Interviewer: How does a binder grip a surface where exposed aromatic rings lie among charged side chains and loop backbone? That is the problem posed by this target, a cold shock CspA family protein from Sphingomonas.

The target sequence is: MERHGMFETGKVKWYNECKGVGFITPDAGGEDVPFRLPAMHAAGIKTVAEGQRLAFEARIGNRGLEAVAIKLA

The starting minibinder, 75 residues long, is: MSRRERRRIIRQLERSFRKLARKLRRLKGKISKDEKREMIEDFEDWLDMYLAYAPGDRRVERVIRRLKRKLRRLA

Folding the sequences together gives this model.
Amino acid sequence: MERHGMFETGKVKWYNECKGVGFITPDAGGEDVPFRLPAMHAAGIKTVAEGQRLAFEARIGNRGLEAVAIKLA
Amino acid sequence: MSRRERRRIIRQLERSFRKLARKLRRLKGKISKDEKREMIEDFEDWLDMYLAYAPGDRRVERVIRRLKRKLRRLA
Repeated sequence: MERHGMFETGKVKWYNECKGVGFITPDAGGEDVPFRLPAMHAAGIKTVAEGQRLAFEARIGNRGLEAVAIKLA
Repeated sequence: MSRRERRRIIRQLERSFRKLARKLRRLKGKISKDEKREMIEDFEDWLDMYLAYAPGDRRVERVIRRLKRKLRRLA
């Protein structure tokens, strides 16, 4: 419980390997969160399937909401 | 894509654009031209993720095209 991780849980809504883009529907609700391949590859994840549960860290910066780190939940 | 999903996406894109526009207004005179360009390009890259998700959706594409035009005016 001492971790200050920012990971939320959700399910893969859509993933296109050729374009390197995916979307996650958060379990907590709200807007779907896009991600690109680098968010997956840092955790050693090669691919995902629609409906697969993931943990993700979302970032809000100068662009819209985006998942910047993903790991298997 | 459902009509509810399309509507949610469009609201998200427009809200995020308004947040960027407000931030750029607050930063007027406080960031370099290069920093401003990078912020705008980053936002455009983020918009392109939605093009990949909804290829051929006329409404989403129209909104993205409109927001890109507005971004060019901000640059």

Designer: It has to cover nonpolar groups while leaving polar ones access to water or a partner. The target's strands present W14, V21, F23 and P34, bordered by K13, K19, E31 and R36, with a loop running from I60 to L65. The binder faces them with two helices. All structures and outcomes here are model predictions, so experiments might show something different.

Interviewer: Binder Y50, in helix 2, rests against target F23 and P34. Could you say whether Y50→H is a favourable change for binding?

Designer: No, it is predicted to be strongly unfavourable. No reliable binding arrangement emerges, so there are no new contacts to describe. Histidine is smaller and more polar, and probably covers that nonpolar patch poorly. The starting design remains our baseline, the best so far.

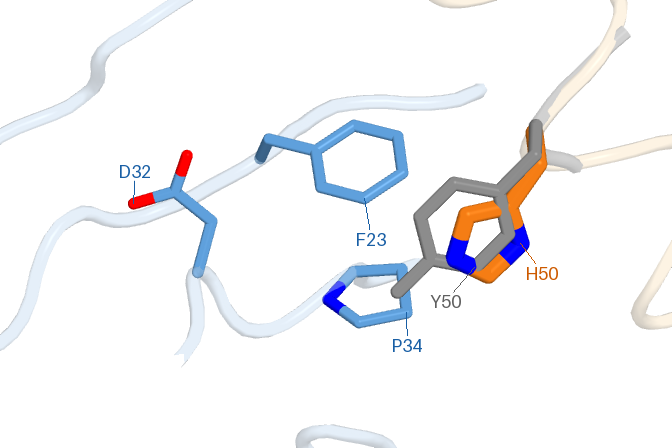
Y50→H near target F23, D32 and P34, with the old side chain gray, the new one orange and target residues blue. The close-ups each come from a single predicted structure, whose polar contacts are dashed; the description keeps to bonds found in a majority of the models.

Interviewer: Binder L20, in helix 1, grazes target N62. In helix 2, D42 grazes target R63, M49 contacts target V21, P34, R36 and E66, and A52 meets target K19 and V21. Is L20→A/D42→W/M49→Q/A52→I favourable or unfavourable?

Designer: Very unfavourable in the prediction, which cannot place the binder with confidence. Making position 49 polar may spoil its packing, but the four substitutions cannot be disentangled.

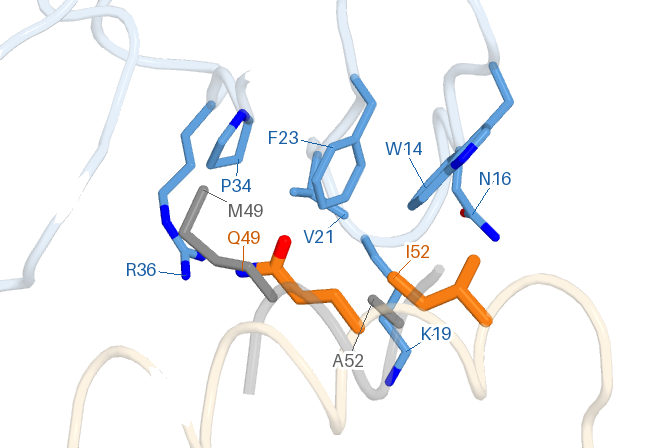
M49→Q and A52→I near target K19, V21, P34 and R36.

Interviewer: Binder Q12, in helix 1, lies against target E31 and hydrogen-bonds to it. With Q12→V, is binding tightened or loosened?

Designer: Tightened, by the look of the prediction. Valine keeps the contact with target E31 without the hydrogen bond. That bond may be worth little in competition with water, so compact packing could serve better. V12 joins the baseline.

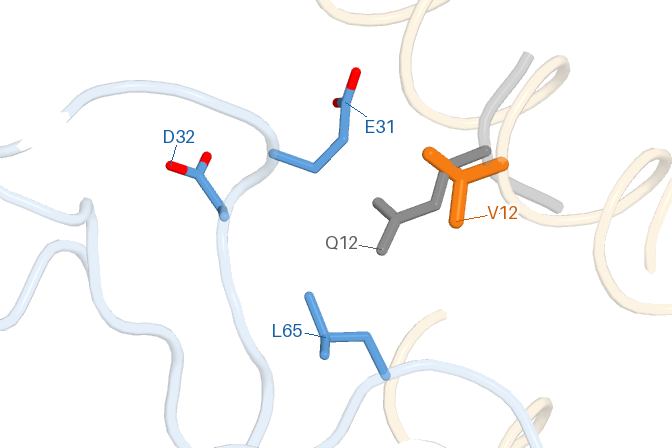
Q12→V near target E31, D32 and L65.

Interviewer: Binder D48, in helix 2, just brushes target R36. Should I expect D48→Q to boost binding?

Designer: No, expect a decline. Glutamine makes no lasting target contact. Aspartate's negative charge may attract the arginine even without close packing, and D48 stays.

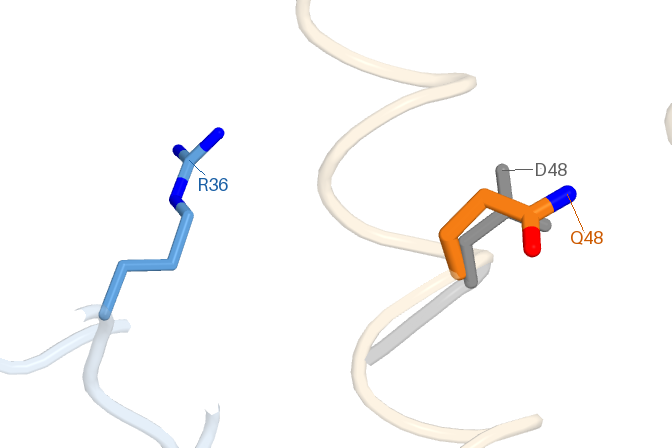
D48→Q beside target R36.

Interviewer: Binder P55 sits in a loop, with no consistent target contact. Is P55→E a favourable change?

Designer: Yes, it is predicted to be favourable. Glutamate just reaches target K19, while binder A52 loses its contact with that lysine. Charge attraction is a plausible reason, though removing proline could also relax the loop. E55 is carried forward.

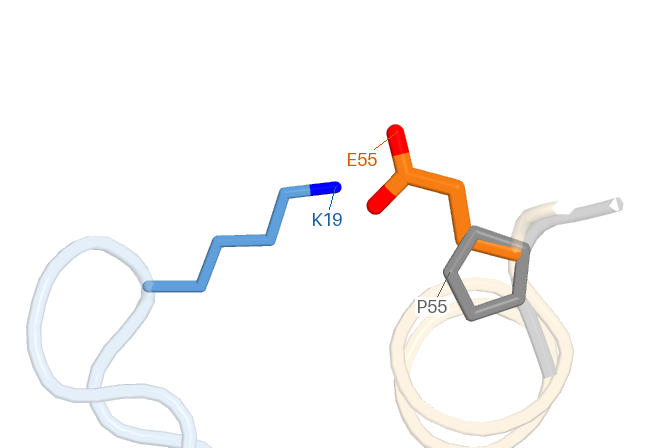
P55→E beside target K19.

Interviewer: Target N62 hydrogen-bonds to binder K23 in helix 1 and touches binder M39 in helix 2. Binder D42 now has a backbone hydrogen bond with target R63, and binder A52 touches target V21. Is K23→Y/M39→L/D42→W/A52→Q favourable or unfavourable?

Designer: Unfavourable by a wide predicted margin, with no dependable complex. Both designs containing D42→W fare badly, so tryptophan may crowd the target loop, but neither isolates it.

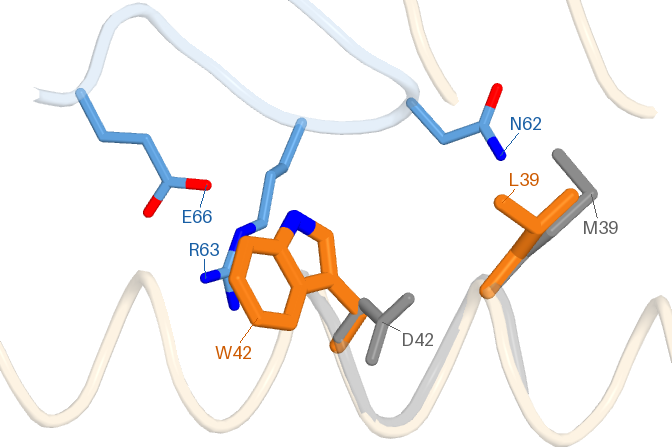
D42→W and M39→L, overlaid on the earlier pose, near target N62, R63 and E66.

Interviewer: Binder E5, in helix 1, forms a salt bridge with target K13 but lies near the like charge of target D32. Binder F43, in helix 2, leans on target R63, and binder K23 and D42 have the bonds just described. Does E5→H/K23→E/D42→E/F43→Y tighten or loosen binding?

Designer: It loosens it greatly, as modelled. H5 touches target K13 without the salt bridge, E23 only grazes target N62, and E42 and Y43 lie against target R63. Binder A52 regains target K19, but W46 loses its bond to the target G64 backbone and M49 loses target F35. Several lost polar interactions may add up, and the baseline stands.

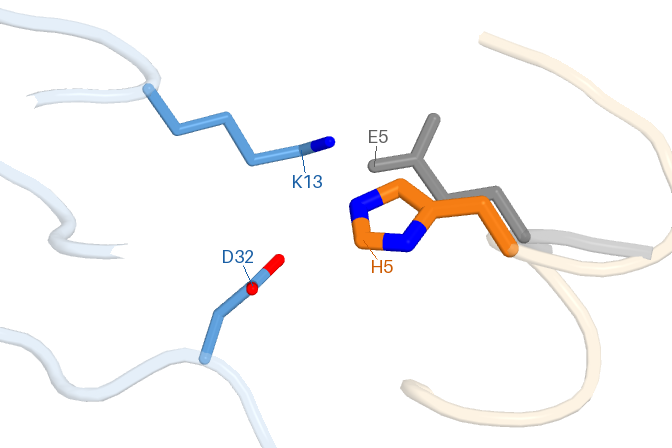
E5→H near target K13 and D32.

Interviewer: Should I expect a boost from D42→E alone, where aspartate has that backbone bond with target R63?

Designer: No, expect essentially no change. Glutamate keeps the bond and the charge, and its longer chain adds packing against target R63, apparently too little to matter here. The baseline keeps D42.

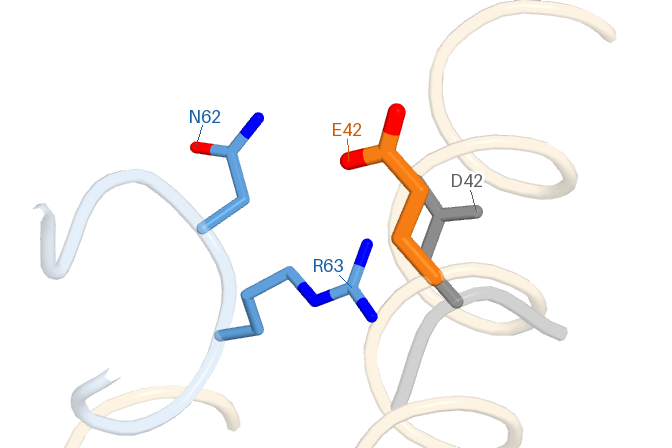
D42→E near target N62 and R63.

Interviewer: Binder W46, in helix 2, lies against target R63 and G64 and hydrogen-bonds to the backbone of target G64 and L65. Binder M49 covers target V21, P34, F35 and R36, and Y50 covers target F23 and P34. Binder R26, in helix 1, has no regular partner. Would R26→K/W46→I/M49→Y/Y50→E be favourable?

Designer: No, it is computed to be highly unfavourable, and the binder's placement becomes uncertain. Replacing three central side chains probably destroys the fit, although no single substitution can take the blame.

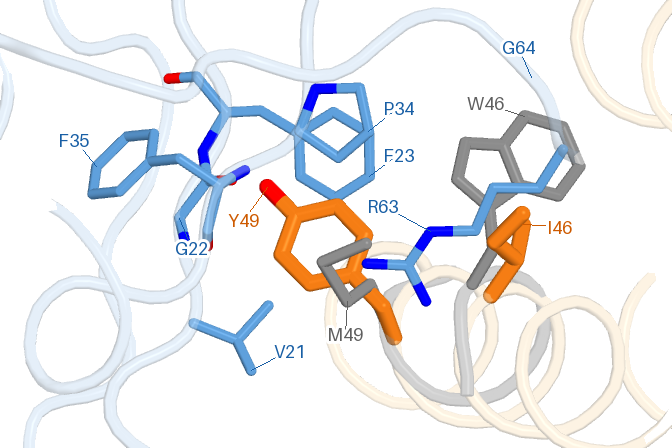
M49→Y and W46→I, overlaid on the earlier pose, near target V21, F23, P34, R63 and G64.

Interviewer: Binder E41, in helix 2, has no persistent target contact. Is E41→D favourable or unfavourable?

Designer: Neither; the prediction looks neutral. Aspartate also stays off the target, and binder A52 loses target V21 at no evident cost. Keeping the charge away from the interface probably changes little. The substitution is not retained.

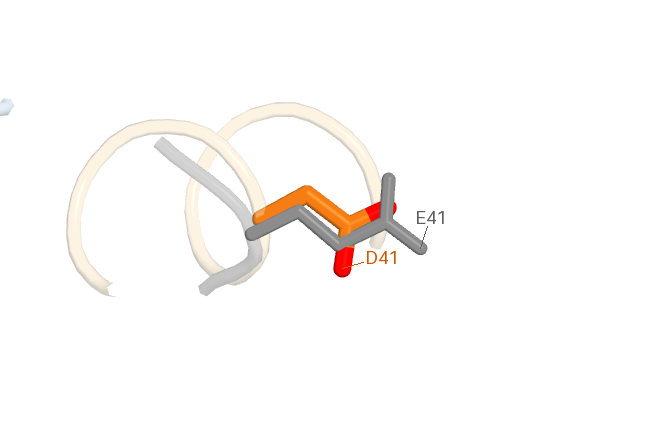
E41→D, with no target residue near enough to be drawn.

Interviewer: The binder's own K19, in helix 1, and its K36 and E38, in helix 2, lack stable target contacts, while D42 bonds to target R63. With K19→R/K36→A/E38→Q/D42→E, is binding tightened or loosened?

Designer: Tightened, according to the prediction. R19 reaches target I60. E42 keeps the backbone bond, lies against target R63 and hydrogen-bonds to target N62, and binder D45 gains packing against target R63 too. Binder A36 and Q38 remain off the interface. Since D42→E alone looks neutral, the gain probably needs at least one of its companions. All four enter the baseline.

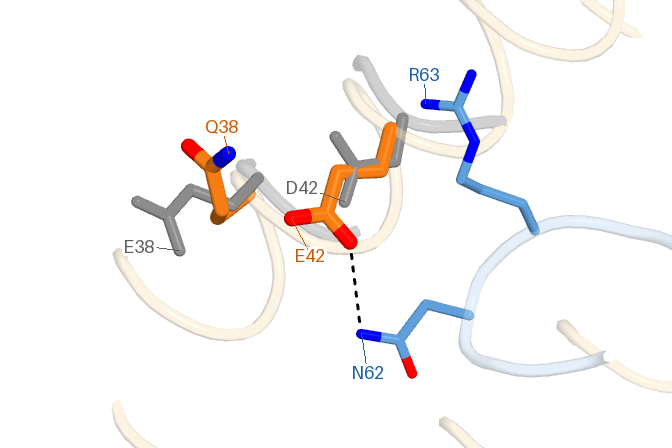
D42→E and E38→Q near target N62 and R63.

Interviewer: Binder Y50 still covers target F23 and P34. Should I expect Y50→E to boost binding?

Designer: No, expect a steep decline, with no trustworthy arrangement of the complex. Glutamate would put a charge against a nonpolar patch. Together with the histidine result, this suggests a need for a large, mostly nonpolar ring.

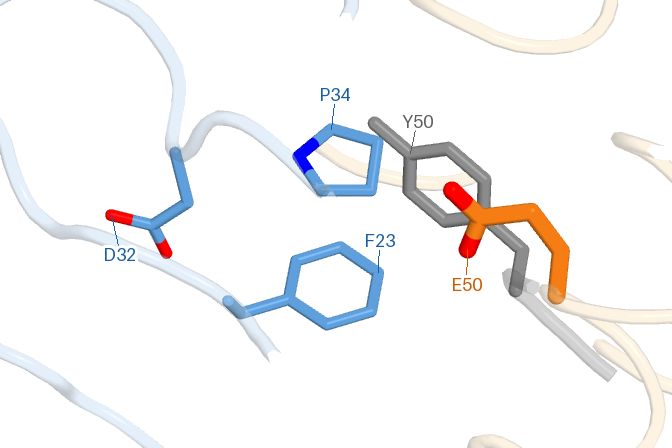
Y50→E, overlaid on the earlier pose, near target F23, D32 and P34.

Interviewer: Binder M39 touches target N62. Could you say whether M39→K is favourable?

Designer: It is predicted to be neutral, neither favourable nor harmful. Lysine touches target N62 as well, perhaps using its hydrocarbon stem while its charge stays in water. M39 remains in the baseline.

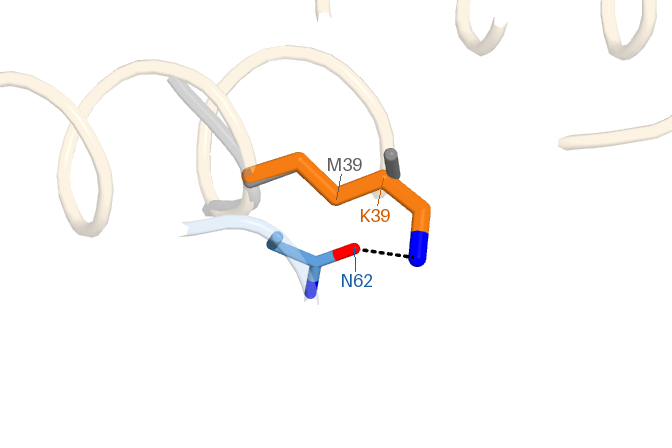
M39→K beside target N62.

Interviewer: Binder F43 leans on target R63. Is F43→Y favourable or unfavourable?

Designer: Unfavourable, as modelled. Tyrosine still meets target R63, but binder R19 loses target I60 and binder D45 loses its packing against target R63. The added hydroxyl may shift how the helices sit against the loop.

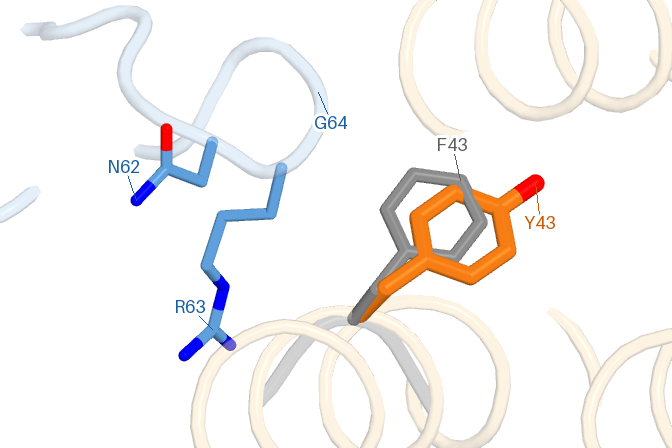
F43→Y near target N62, R63 and G64.

Interviewer: Binder M49 now nestles among target V21, P34, F35, R36 and E66. With M49→R, is binding tightened or loosened?

Designer: Loosened severely, by the look of the prediction, and no convincing complex emerges. Arginine probably brings too much bulk and charge into a partly nonpolar site beside the positive target R36.

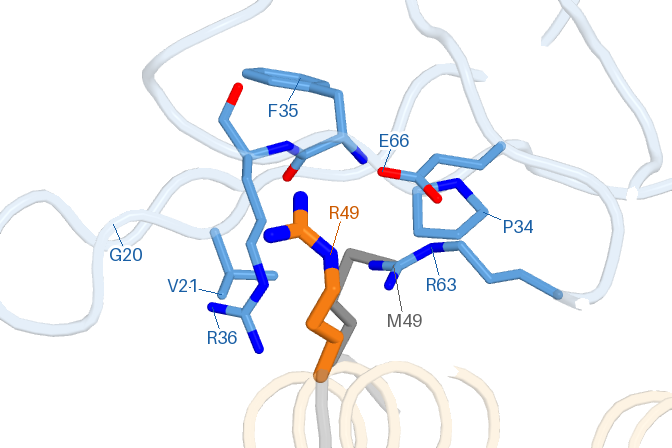
M49→R, overlaid on the earlier pose, near target V21, P34, F35, R36 and E66.

Interviewer: Binder Y53, in helix 2, rests on target W14 and F23 and hydrogen-bonds to target K13. Should I expect Y53→F to boost binding?

Designer: No, expect about the same binding. Phenylalanine touches all three residues without the hydrogen bond, suggesting that the ring matters more than its hydroxyl. The baseline keeps Y53.

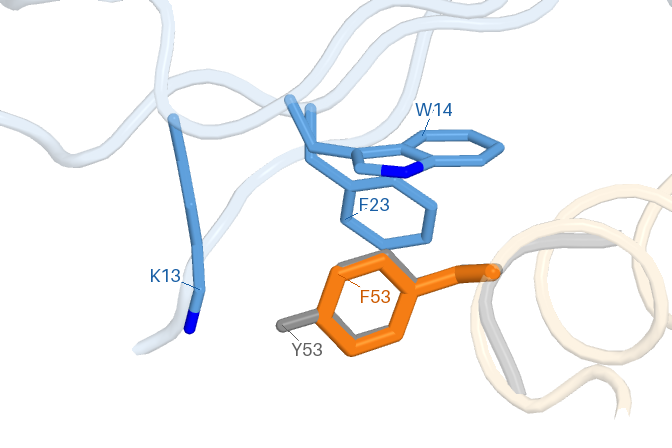
Y53→F near target K13, W14 and F23.

Interviewer: Binder W46 still lies against target R63 and G64, bonded to the backbone of target G64 and L65. Is W46→Y a favourable change?

Designer: No, the prediction is unfavourable. Tyrosine touches target P34, R63, G64 and L65, but keeps only the backbone bond to target L65. Binder E42 loses its bond to target N62 and its packing against target R63, and binder D45 loses its backbone bond with target R36. Tryptophan's shape may help keep these neighbours aligned.

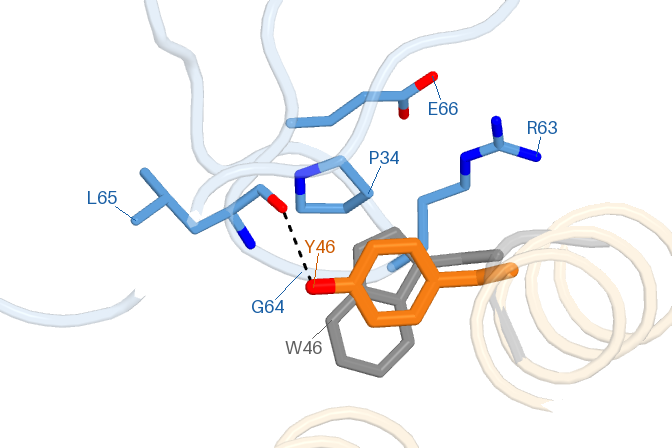
W46→Y near target P34, R63, G64 and L65.

Interviewer: Which design is best overall?

Designer: The one carrying Q12→V/K19→R/K36→A/E38→Q/D42→E/P55→E, which is predicted to bind far better than the start. In its confidently modelled interface, binder E55 forms a salt bridge with target K19, and binder D45 forms them with target R36 and R63.

Its sequence is: MSRRERRRIIRVLERSFRRLARKLRRLKGKISKDEARQMIEEFEDWLDMYLAYAEGDRRVERVIRRLKRKLRRLA

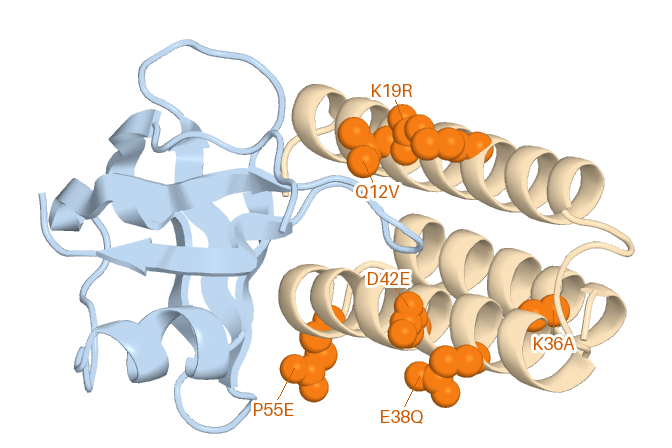
The final complex, with the target pale blue, the binder pale orange and side chains that differ from the start as orange spheres.

Interviewer: What does this target want from a binder?

Designer: The predictions favour a nonpolar, largely aromatic face on helix 2. That means tryptophan at 46 against the target loop, methionine at 49 over target V21 and P34, and tyrosine at 50 over target F23 and P34. Binder position 53 accepts tyrosine or phenylalanine, whereas 43 prefers phenylalanine.

Around that core, they favour acidic binder residues at 45, 48 and 55 near the target's positive charges, and valine at 12. Binder R19 and E42 add loop contacts, though their benefit appears only within a group of substitutions. Binder positions 39 and 41 tolerate lysine and aspartate respectively. The predictions argue against arginine at 49, histidine or glutamate at 50, a smaller ring at 46, a hydroxyl at 43 and loss of the charge at 48.